Substitutions in a nanobody designed against a dirigent protein

The starting design was a 119-residue nanobody (VHH), modelled in complex with a dirigent protein from Chenggangzhangella methanolivorans. All structures and effects described here came from computation and interface scores, and none from experiment. Residues are numbered sequentially along each chain, not by an antibody scheme.

Target sequence: MMGAVVNVDGSLDRGTAGASSFLIGGITGNYEIGFDRDVSHCYYSVSISNGPGYFAFTQERFGNPNAVFVGTHRMSGTSTVATNVKFRLIVFCPAS

Starting nanobody sequence: QVKLQESGGGLVQPGGSLRLSCASSVPISSLDVMGWYRQAPGKQRELVAGISKEGKIQYADSVKGRFTISRDDAKNTVFLQMNSLTTEDTAVYYCNAGKLSGFLLIDYWGQGTQVTVSS

A model of the two together, with the target as the first chain:
Amino acid sequence: MMGAVVNVDGSLDRGTAGASSFLIGGITGNYEIGFDRDVSHCYYSVSISNGPGYFAFTQERFGNPNAVFVGTHRMSGTSTVATNVKFRLIVFCPAS
Amino acid sequence: QVKLQESGGGLVQPGGSLRLSCASSVPISSLDVMGWYRQAPGKQRELVAGISKEGKIQYADSVKGRFTISRDDAKNTVFLQMNSLTTEDTAVYYCNAGKLSGFLLIDYWGQGTQVTVSS
């Protein structure tokens, strides 16, 4: 099991060995979280530190099988806006 | 449809320099982020450097002070100047671009260019 806590600026607060994190190109609400193995077949769970009206989602990081993409947003009227948020990510990789 | 083509790789001695280029089939001003990743034999692909369309720059800690990323919008090209190369820098270097589509970051990758640092 692997995990990371990622600050609003994309820096790694803490994580399992080999974890890394950053804002992709500094783009608001677009994070890459890297690990020391292929995680493209693993399960992801993300939660945020902010209150209501904020949310996060995960995807595989296309073209980088060692990483997870995390998008972070807030509600703005009837739409959403990318927003930097501290979050926690857990990655579970089943045994082969 | 975004196509990326790397060039400038090759064999270089330790302490040497190389400059990589990544030409884009579309204006790079239309791409939200561009950058360089590398993959050494038996290792996983890792970020080297990134640059946003607003000019915000990121480097991996292992290359800070030695590598410089830059962009030339008129040439539709992103560059990586690599100085003070060591054998640990031997890898295939991949150009990457990201474009936001709603809340998804859509990625494009080049075919890679080999950099070999060897005496």
């Amino acid at each position: 099991m692997m995990g990371a806590v990622v600050n609003v600026d994309g820096s790694l607060d803490r994580g399992t060995a080999g974890a890394s994190s950053f804002l992709i190109g500094g783009i608001t609400g677009n994070y890459e979280i890297g690990f020391d193995r292929d995680v493209s077949h693993c399960y992801y769970s993300v939660s945020i530190s902010n209150g209501p009206g904020y949310f996060a989602f995960t995807q595989e990081r296309f073209g980088n099988p060692n990483a997870v993409f995390v998008g972070t947003h807030r509600m703005s009227g009837t739409s959403t806006v990318a927003t930097n948020v501290k979050f926690r990510l857990i990655v579970f990789c089943p045994a082969s | 449809q975004v196509k990326l083509q790397e060039s400038g790789g090759g064999l270089v001695q330790p302490g040497g320099s190389l400059r990589l280029s990544c030409a884009s089939s579309v204006p790079i001003s239309s791409l939200d982020v561009m950058g360089w990743y590398r993959q050494a034999p038996g290792k996983q692909r890792e970020l080297v450097a990134g640059i946003s369309k607003e000019g915000k720059i990121q480097y991996a800690d292992s290359v800070k002070g030695r590598f410089t990323i830059s962009r030339d919008d008129a040439k539709n090209t992103v560059f990586l100047q690599m100085n003070s190369l060591t054998t640990e820098d031997t890898a295939v270097y991949y150009c990457n671009a990201g474009k936001l589509s709603g809340f998804l970051l859509i990625d494009y990758w080049g075919q890679g260019t080999q950099v070999t640092v060897s005496s």

The nanobody used all three CDRs and part of its framework. V33 in CDR1 and K56 and Q58 in CDR2 met the target segment from L23 to I27. In CDR3, F103 lay against target F57 and H73, L105 lay against target I24 and F69, and D107 formed a salt bridge with target R61. Framework Y37 hydrogen-bonded to target E32 and R61, and L47 rested on target F22. Framework Q44, R45 and W109 lined the target loop from F62 to N66.

(1) The CDR1 substitution V33->P was predicted to impair binding. Valine had nestled against target I24, G25 and I27, whereas the proline variant could not be placed reliably on the target. Proline lacks a backbone NH and restricts the chain, which may have distorted this small hydrophobic contact.

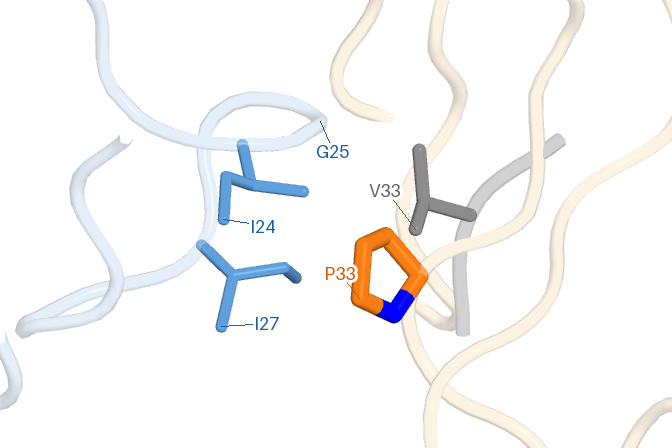
V33->P beside target I24, G25 and I27, with the old side chain in gray, the new one in orange and target residues in blue. The close-ups each come from a single predicted structure, whose polar contacts are dashed; the text goes by what most predictions agree on, which may be fewer bonds.

(2) With Q58->N in CDR2, predicted affinity was lower. Glutamine had hydrogen-bonded to the backbone of target L23 and G25 and rested against G25. No dependable complex emerged with asparagine, which keeps the amide but is one methylene shorter and may not reach the same backbone atoms.

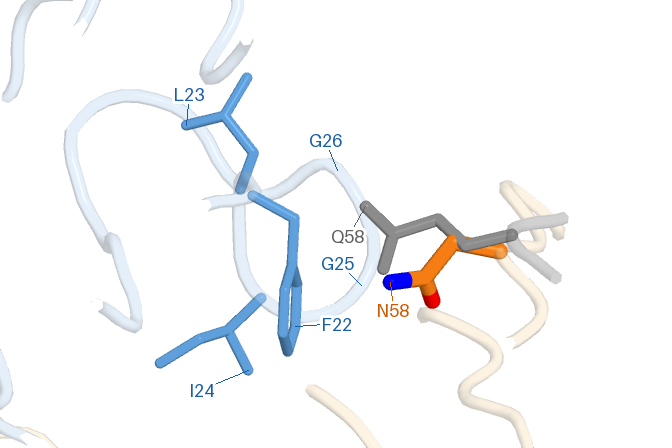
Q58->N with target residues F22 to G26.

(3) K56->S in CDR2, together with F103->W and L105->K in CDR3, left the score essentially unchanged. S56 only grazed target G25, where lysine had lain against G26. W103 traded the packing on target F57 and H73 for a backbone hydrogen bond to Q59, and K105 kept target F69 but not I24. Binder L100 took up contact with target I24 as V33 lost it. These changes may have offset one another, and the starting design remained the running best.

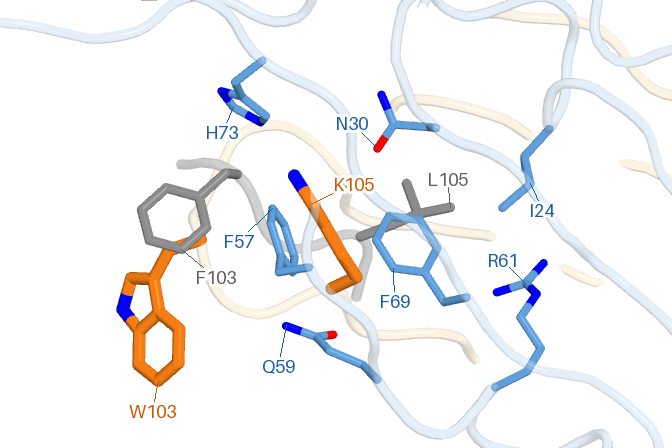
L105->K and F103->W among target residues including I24, F57, Q59, F69 and H73.

(4) The Q58->Y variant was inferior by the score, and its position on the target was uncertain. Tyrosine can form hydrogen bonds, but its rigid ring probably could not reproduce the fit of the glutamine amide against the backbone of target L23 and G25.

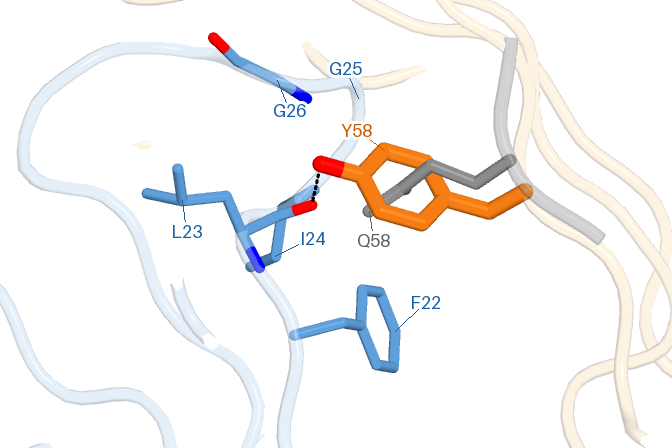
Q58->Y with target residues F22 to G26.

(5) S52->N in CDR2 was predicted to improve binding. Serine had made only marginal contact with target G25, whereas asparagine lay against it and hydrogen-bonded to its backbone. Glycine leaves the main chain accessible, and the somewhat longer polar side chain apparently closed the gap. This variant became the running best.

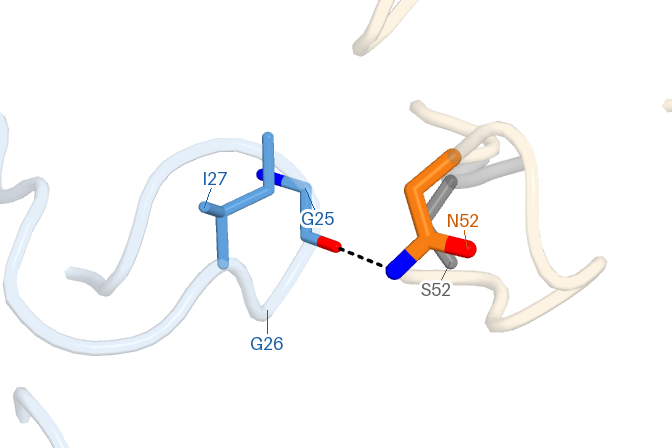
S52->N beside target G25, G26 and I27.

(6) The predicted effect of I57->T in CDR2 was neutral. Neither residue made a persistent contact with the target. The neighbouring binder K56 lost its contact with target G26, at no evident cost. The substitution was not adopted.

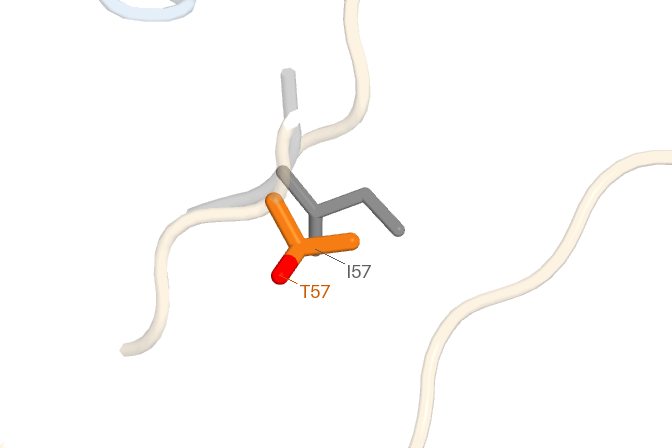
I57->T, with no target residue near enough to be drawn.

(7) A variant combining N52->T in CDR2 with F103->L and I106->L in CDR3 was predicted to bind far worse. It gave no trustworthy binding geometry. The substitutions removed the amide that had bonded to target G25 and the ring that had lain on target F57 and H73, while I106 had made no lasting contact. Either removal could have mattered, but their effects could not be separated.

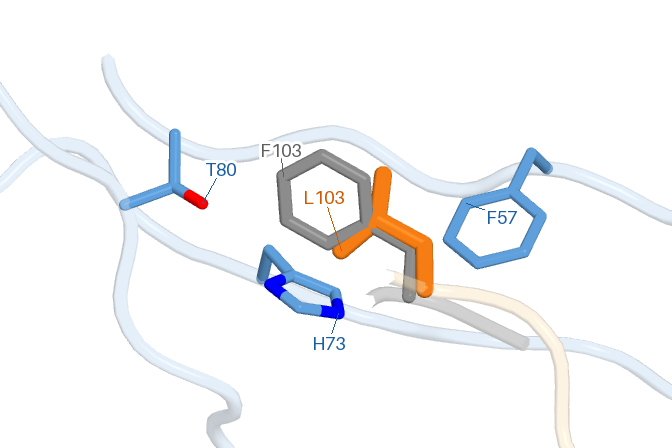
F103->L near target F57, H73 and T80.

(8) L31->F in CDR1 made no appreciable difference to predicted affinity. Like leucine, phenylalanine had no consistent contact with the target, so the larger ring apparently found nothing to engage. Binder Y37 also stopped packing against target E32. The running best was retained.

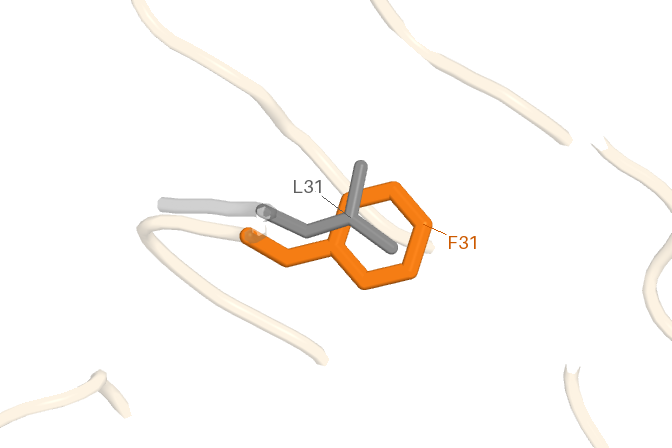
L31->F, with no target residue close enough to appear.

(9) For Q58->I, the predicted effect was strongly negative. The complex could not be modelled with confidence. An isoleucine side chain cannot hydrogen-bond to the backbone of target L23 and G25 as glutamine had, and it would probably leave those polar groups covered but unpaired.

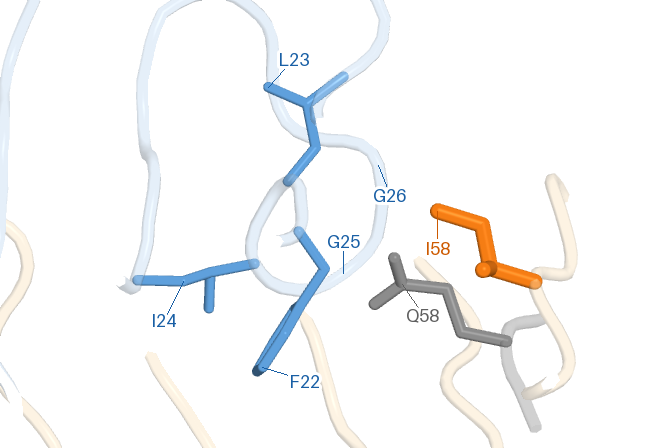
Q58->I with target residues F22 to G26.

(10) The V33->L variant was predicted to bind worse, and no reliable placement was found for it. Leucine preserves hydrophobicity but is longer than valine and branches farther from the backbone. Together with the proline result, this suggested that the site formed by target I24, G25 and I27 selects for the compact shape of valine.

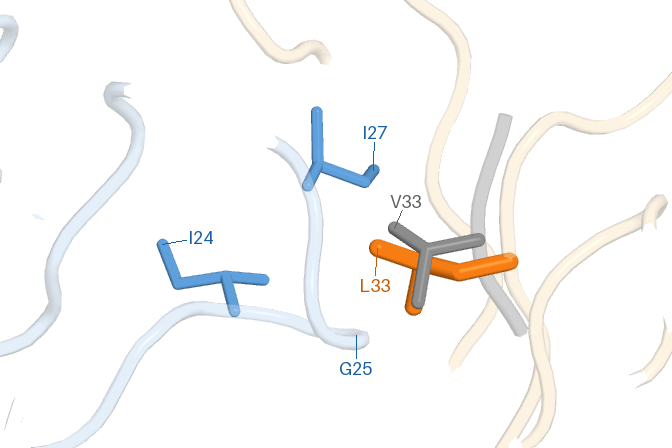
V33->L beside target I24, G25 and I27.

(11) D32->K in CDR1, combined with L104->F and D107->M in CDR3, was far inferior by the score. The binding arrangement was left unresolved. D32 and L104 had merely brushed target I27 and Q59, respectively, whereas D107 had paired with target R61 and rested on F62. Loss of the salt bridge was a plausible cause, although the other two substitutions may have contributed.

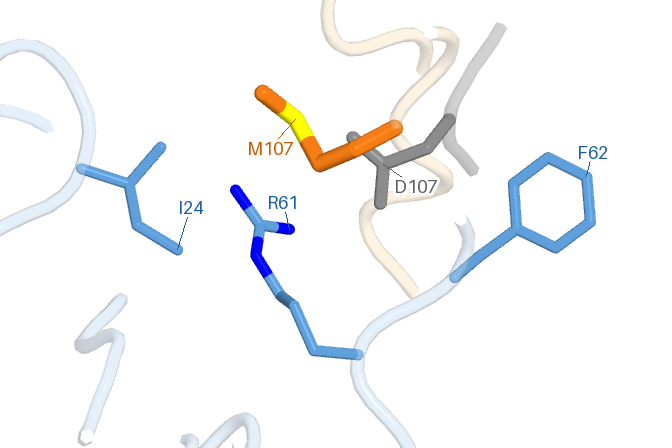
D107->M near target I24, R61 and F62.

(12) With D107->W alone, predicted affinity was much lower, and the model offered no dependable complex. Tryptophan could in principle stack on target R61 or F62, but it is bulky and lacks the negative charge of aspartate. The result supported the view that this position needs a small acidic partner for target R61.

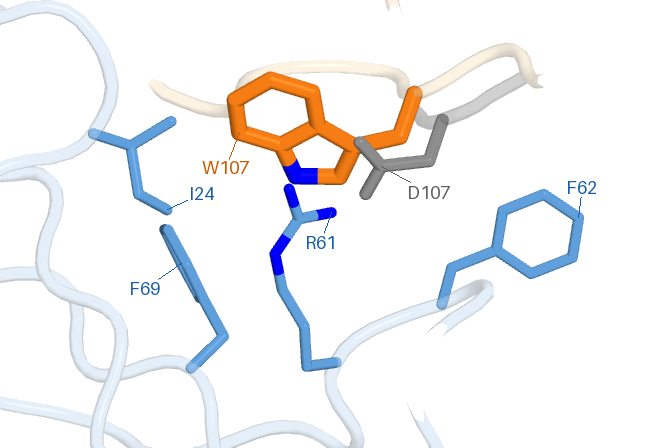
D107->W near target I24, R61, F62 and F69.

(13) Q58->L was predicted to impair binding severely. Leucine approaches glutamine in size but has no amide to offer the backbone of target L23 and G25, and the variant could not be positioned with any certainty. Both aliphatic replacements fared worse than asparagine or tyrosine, suggesting that polarity mattered here as well as length and shape.

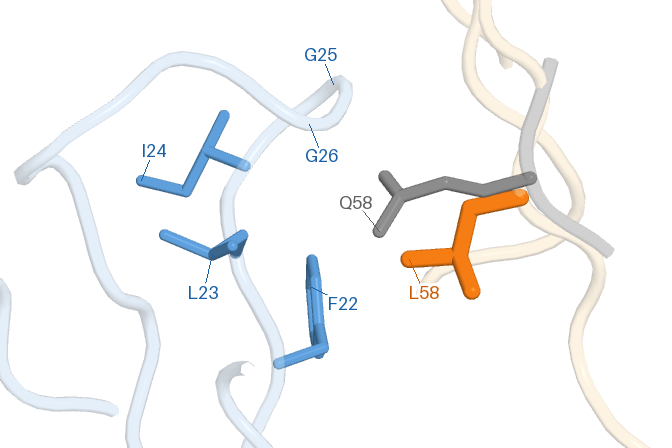
Q58->L with target residues F22 to G26.

(14) The N52->M variant was predicted to bind much worse, with no well-defined placement on the target. Methionine is longer than asparagine and cannot donate a side-chain hydrogen bond to the backbone of target G25. The site therefore appeared to favor a short polar group over added hydrophobic bulk.

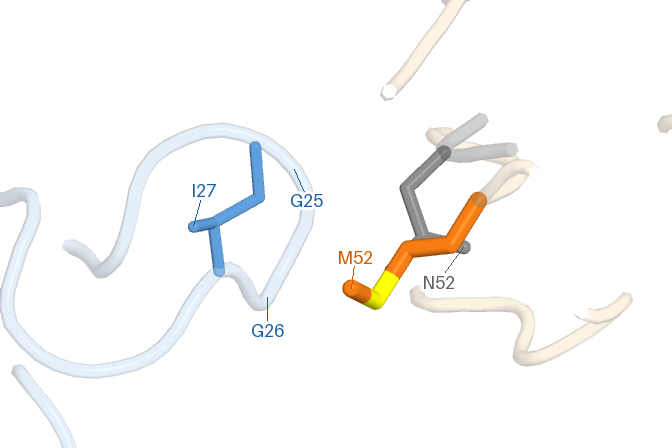
N52->M beside target G25, G26 and I27.

(15) The combination of I57->T in CDR2 with L100->I and L104->Y in CDR3 was superior by the score. Y104 lay against target F57 and Q59, where leucine had only skimmed Q59. I100 touched target I27 and N30 as lightly as leucine had. T57 again stayed clear of the target, and binder K56 again lost target G26. Because I57->T alone had been neutral, the gain probably involved CDR3, perhaps the broad tyrosine ring covering the target strand, but neither substitution there was tested singly. All three were carried forward in the new running best.

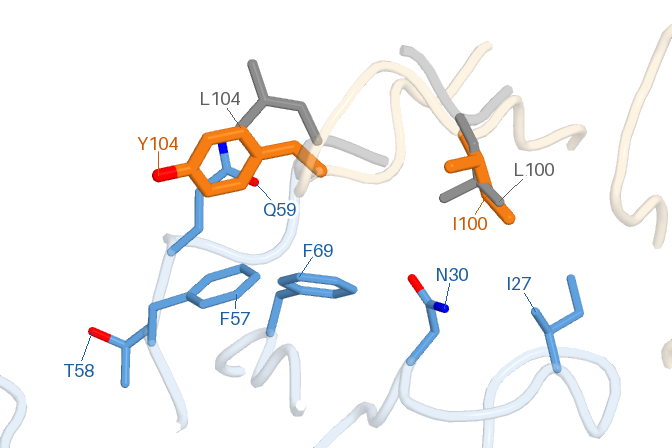
L104->Y and L100->I among target residues including I27, N30, F57 and Q59.

(16) For N96->D, I100->W and L105->G, all in CDR3, the joint predicted effect was strongly negative. No credible complex was obtained. N96 had been at the fringe of target R61, and I100 at the fringe of target I27 and N30. Glycine removed the side chain that had lain on target I24 and F69 and may have loosened the loop, while tryptophan may have crowded its site. Any attraction between D96 and target R61 evidently did not compensate.

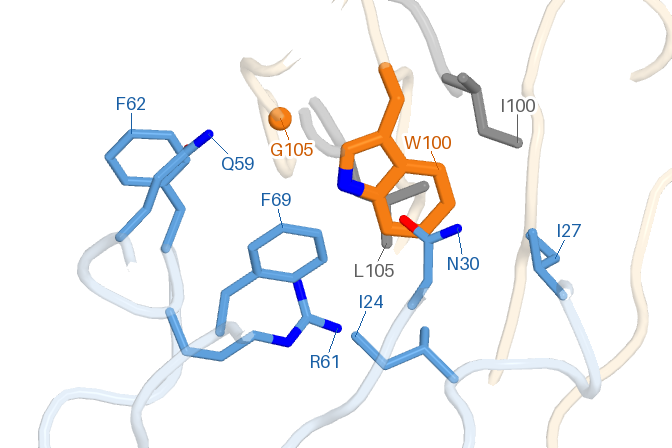
I100->W and L105->G among target residues including I24, I27, N30, R61 and F69.

(17) Another CDR3 variant, carrying I100->F, F103->L and L105->F, had lower predicted affinity. F100 made fuller contact with target I27 and N30 than isoleucine had. L103 still met target F57 and H73, and F105 still met target I24 and F69, but binder D107 no longer rested on target F62. The contacts did not clearly explain the decline, although the altered side chains may have fitted the same surfaces less well.

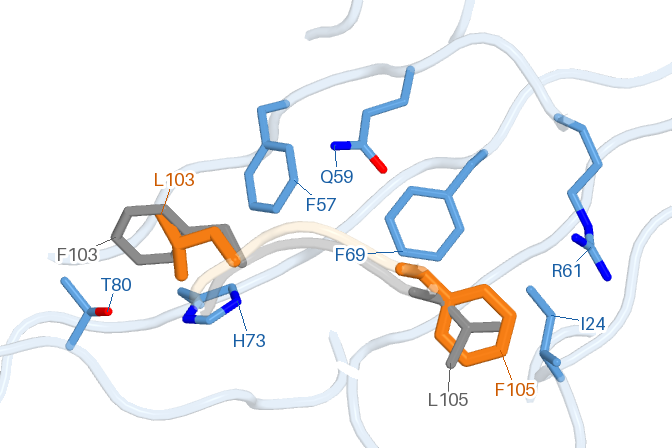
L105->F and F103->L among target residues including I24, F57, F69 and H73.

(18) G98->V in CDR3 was predicted to improve binding greatly. Glycine had made no sustained contact, and valine itself only grazed target R61. Elsewhere, binder R45 came to rest on target N64, I100 settled against target I27, and the backbone of L105 hydrogen-bonded to target Q59. Binder Y104 lost its packing on target Q59, and L105 lost that on target I24. Valine restricts the backbone more than glycine does, so the benefit probably came from reshaping or steadying CDR3. This variant became the running best.

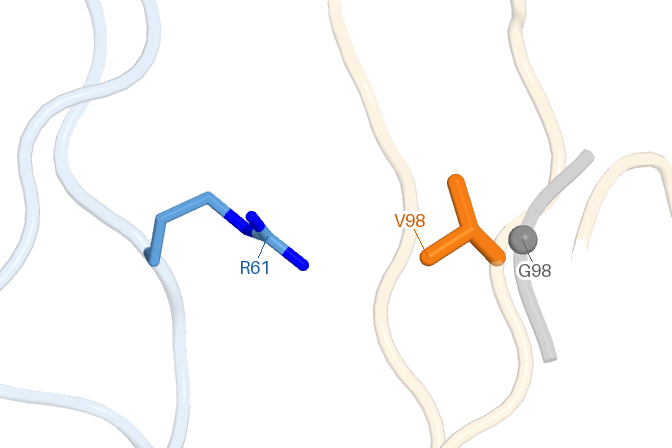
G98->V near target R61.

The best design overall carried S52->N, I57->T, G98->V, L100->I and L104->Y. It was far superior to the starting design by the score, and its interface was modelled with confidence.

Final nanobody sequence: QVKLQESGGGLVQPGGSLRLSCASSVPISSLDVMGWYRQAPGKQRELVAGINKEGKTQYADSVKGRFTISRDDAKNTVFLQMNSLTTEDTAVYYCNAVKISGFYLIDYWGQGTQVTVSS

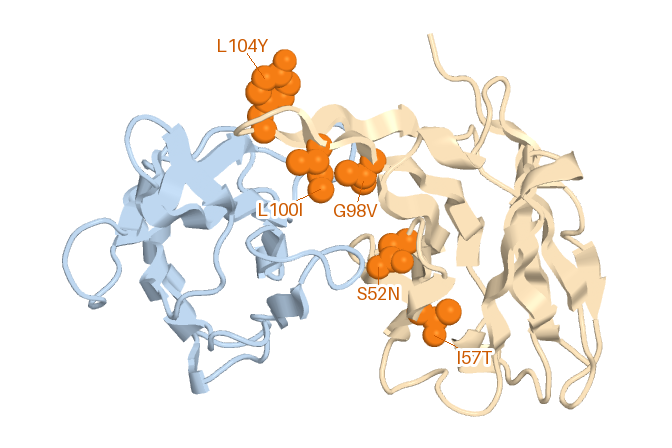
The whole final complex, with the target in pale blue, the binder in pale orange and the side chains that differ from the start as orange spheres.

For this target, the predictions favored amides of the right length against the exposed backbone: binder N52 for target G25, and Q58 for target L23 and G25. They also favored a compact valine at binder position 33, against target I24, G25 and I27, and aspartate at 107, opposite target R61. Within CDR3, valine was preferred to glycine at 98. The best model placed I100 on target I27 and N30, F103 on target F57 and H73, and L105 on target R61 and F69. These hydrophobic positions, like Y104, were varied only in combinations, so their individual requirements were less certain.

The framework completed the final interface, with Y37 on target E32, L47 on target F22, Q44 on target D36 and N66, and R45 and W109 along target F62 to N64. None of these binder residues was varied. Single substitutions at binder positions 31 and 57, away from the target, offered no predicted gain. The predictions argued against long or aliphatic replacements for the amides at 52 and 58, a shorter amide or tyrosine at 58, proline or leucine at 33, and large uncharged residues at 107.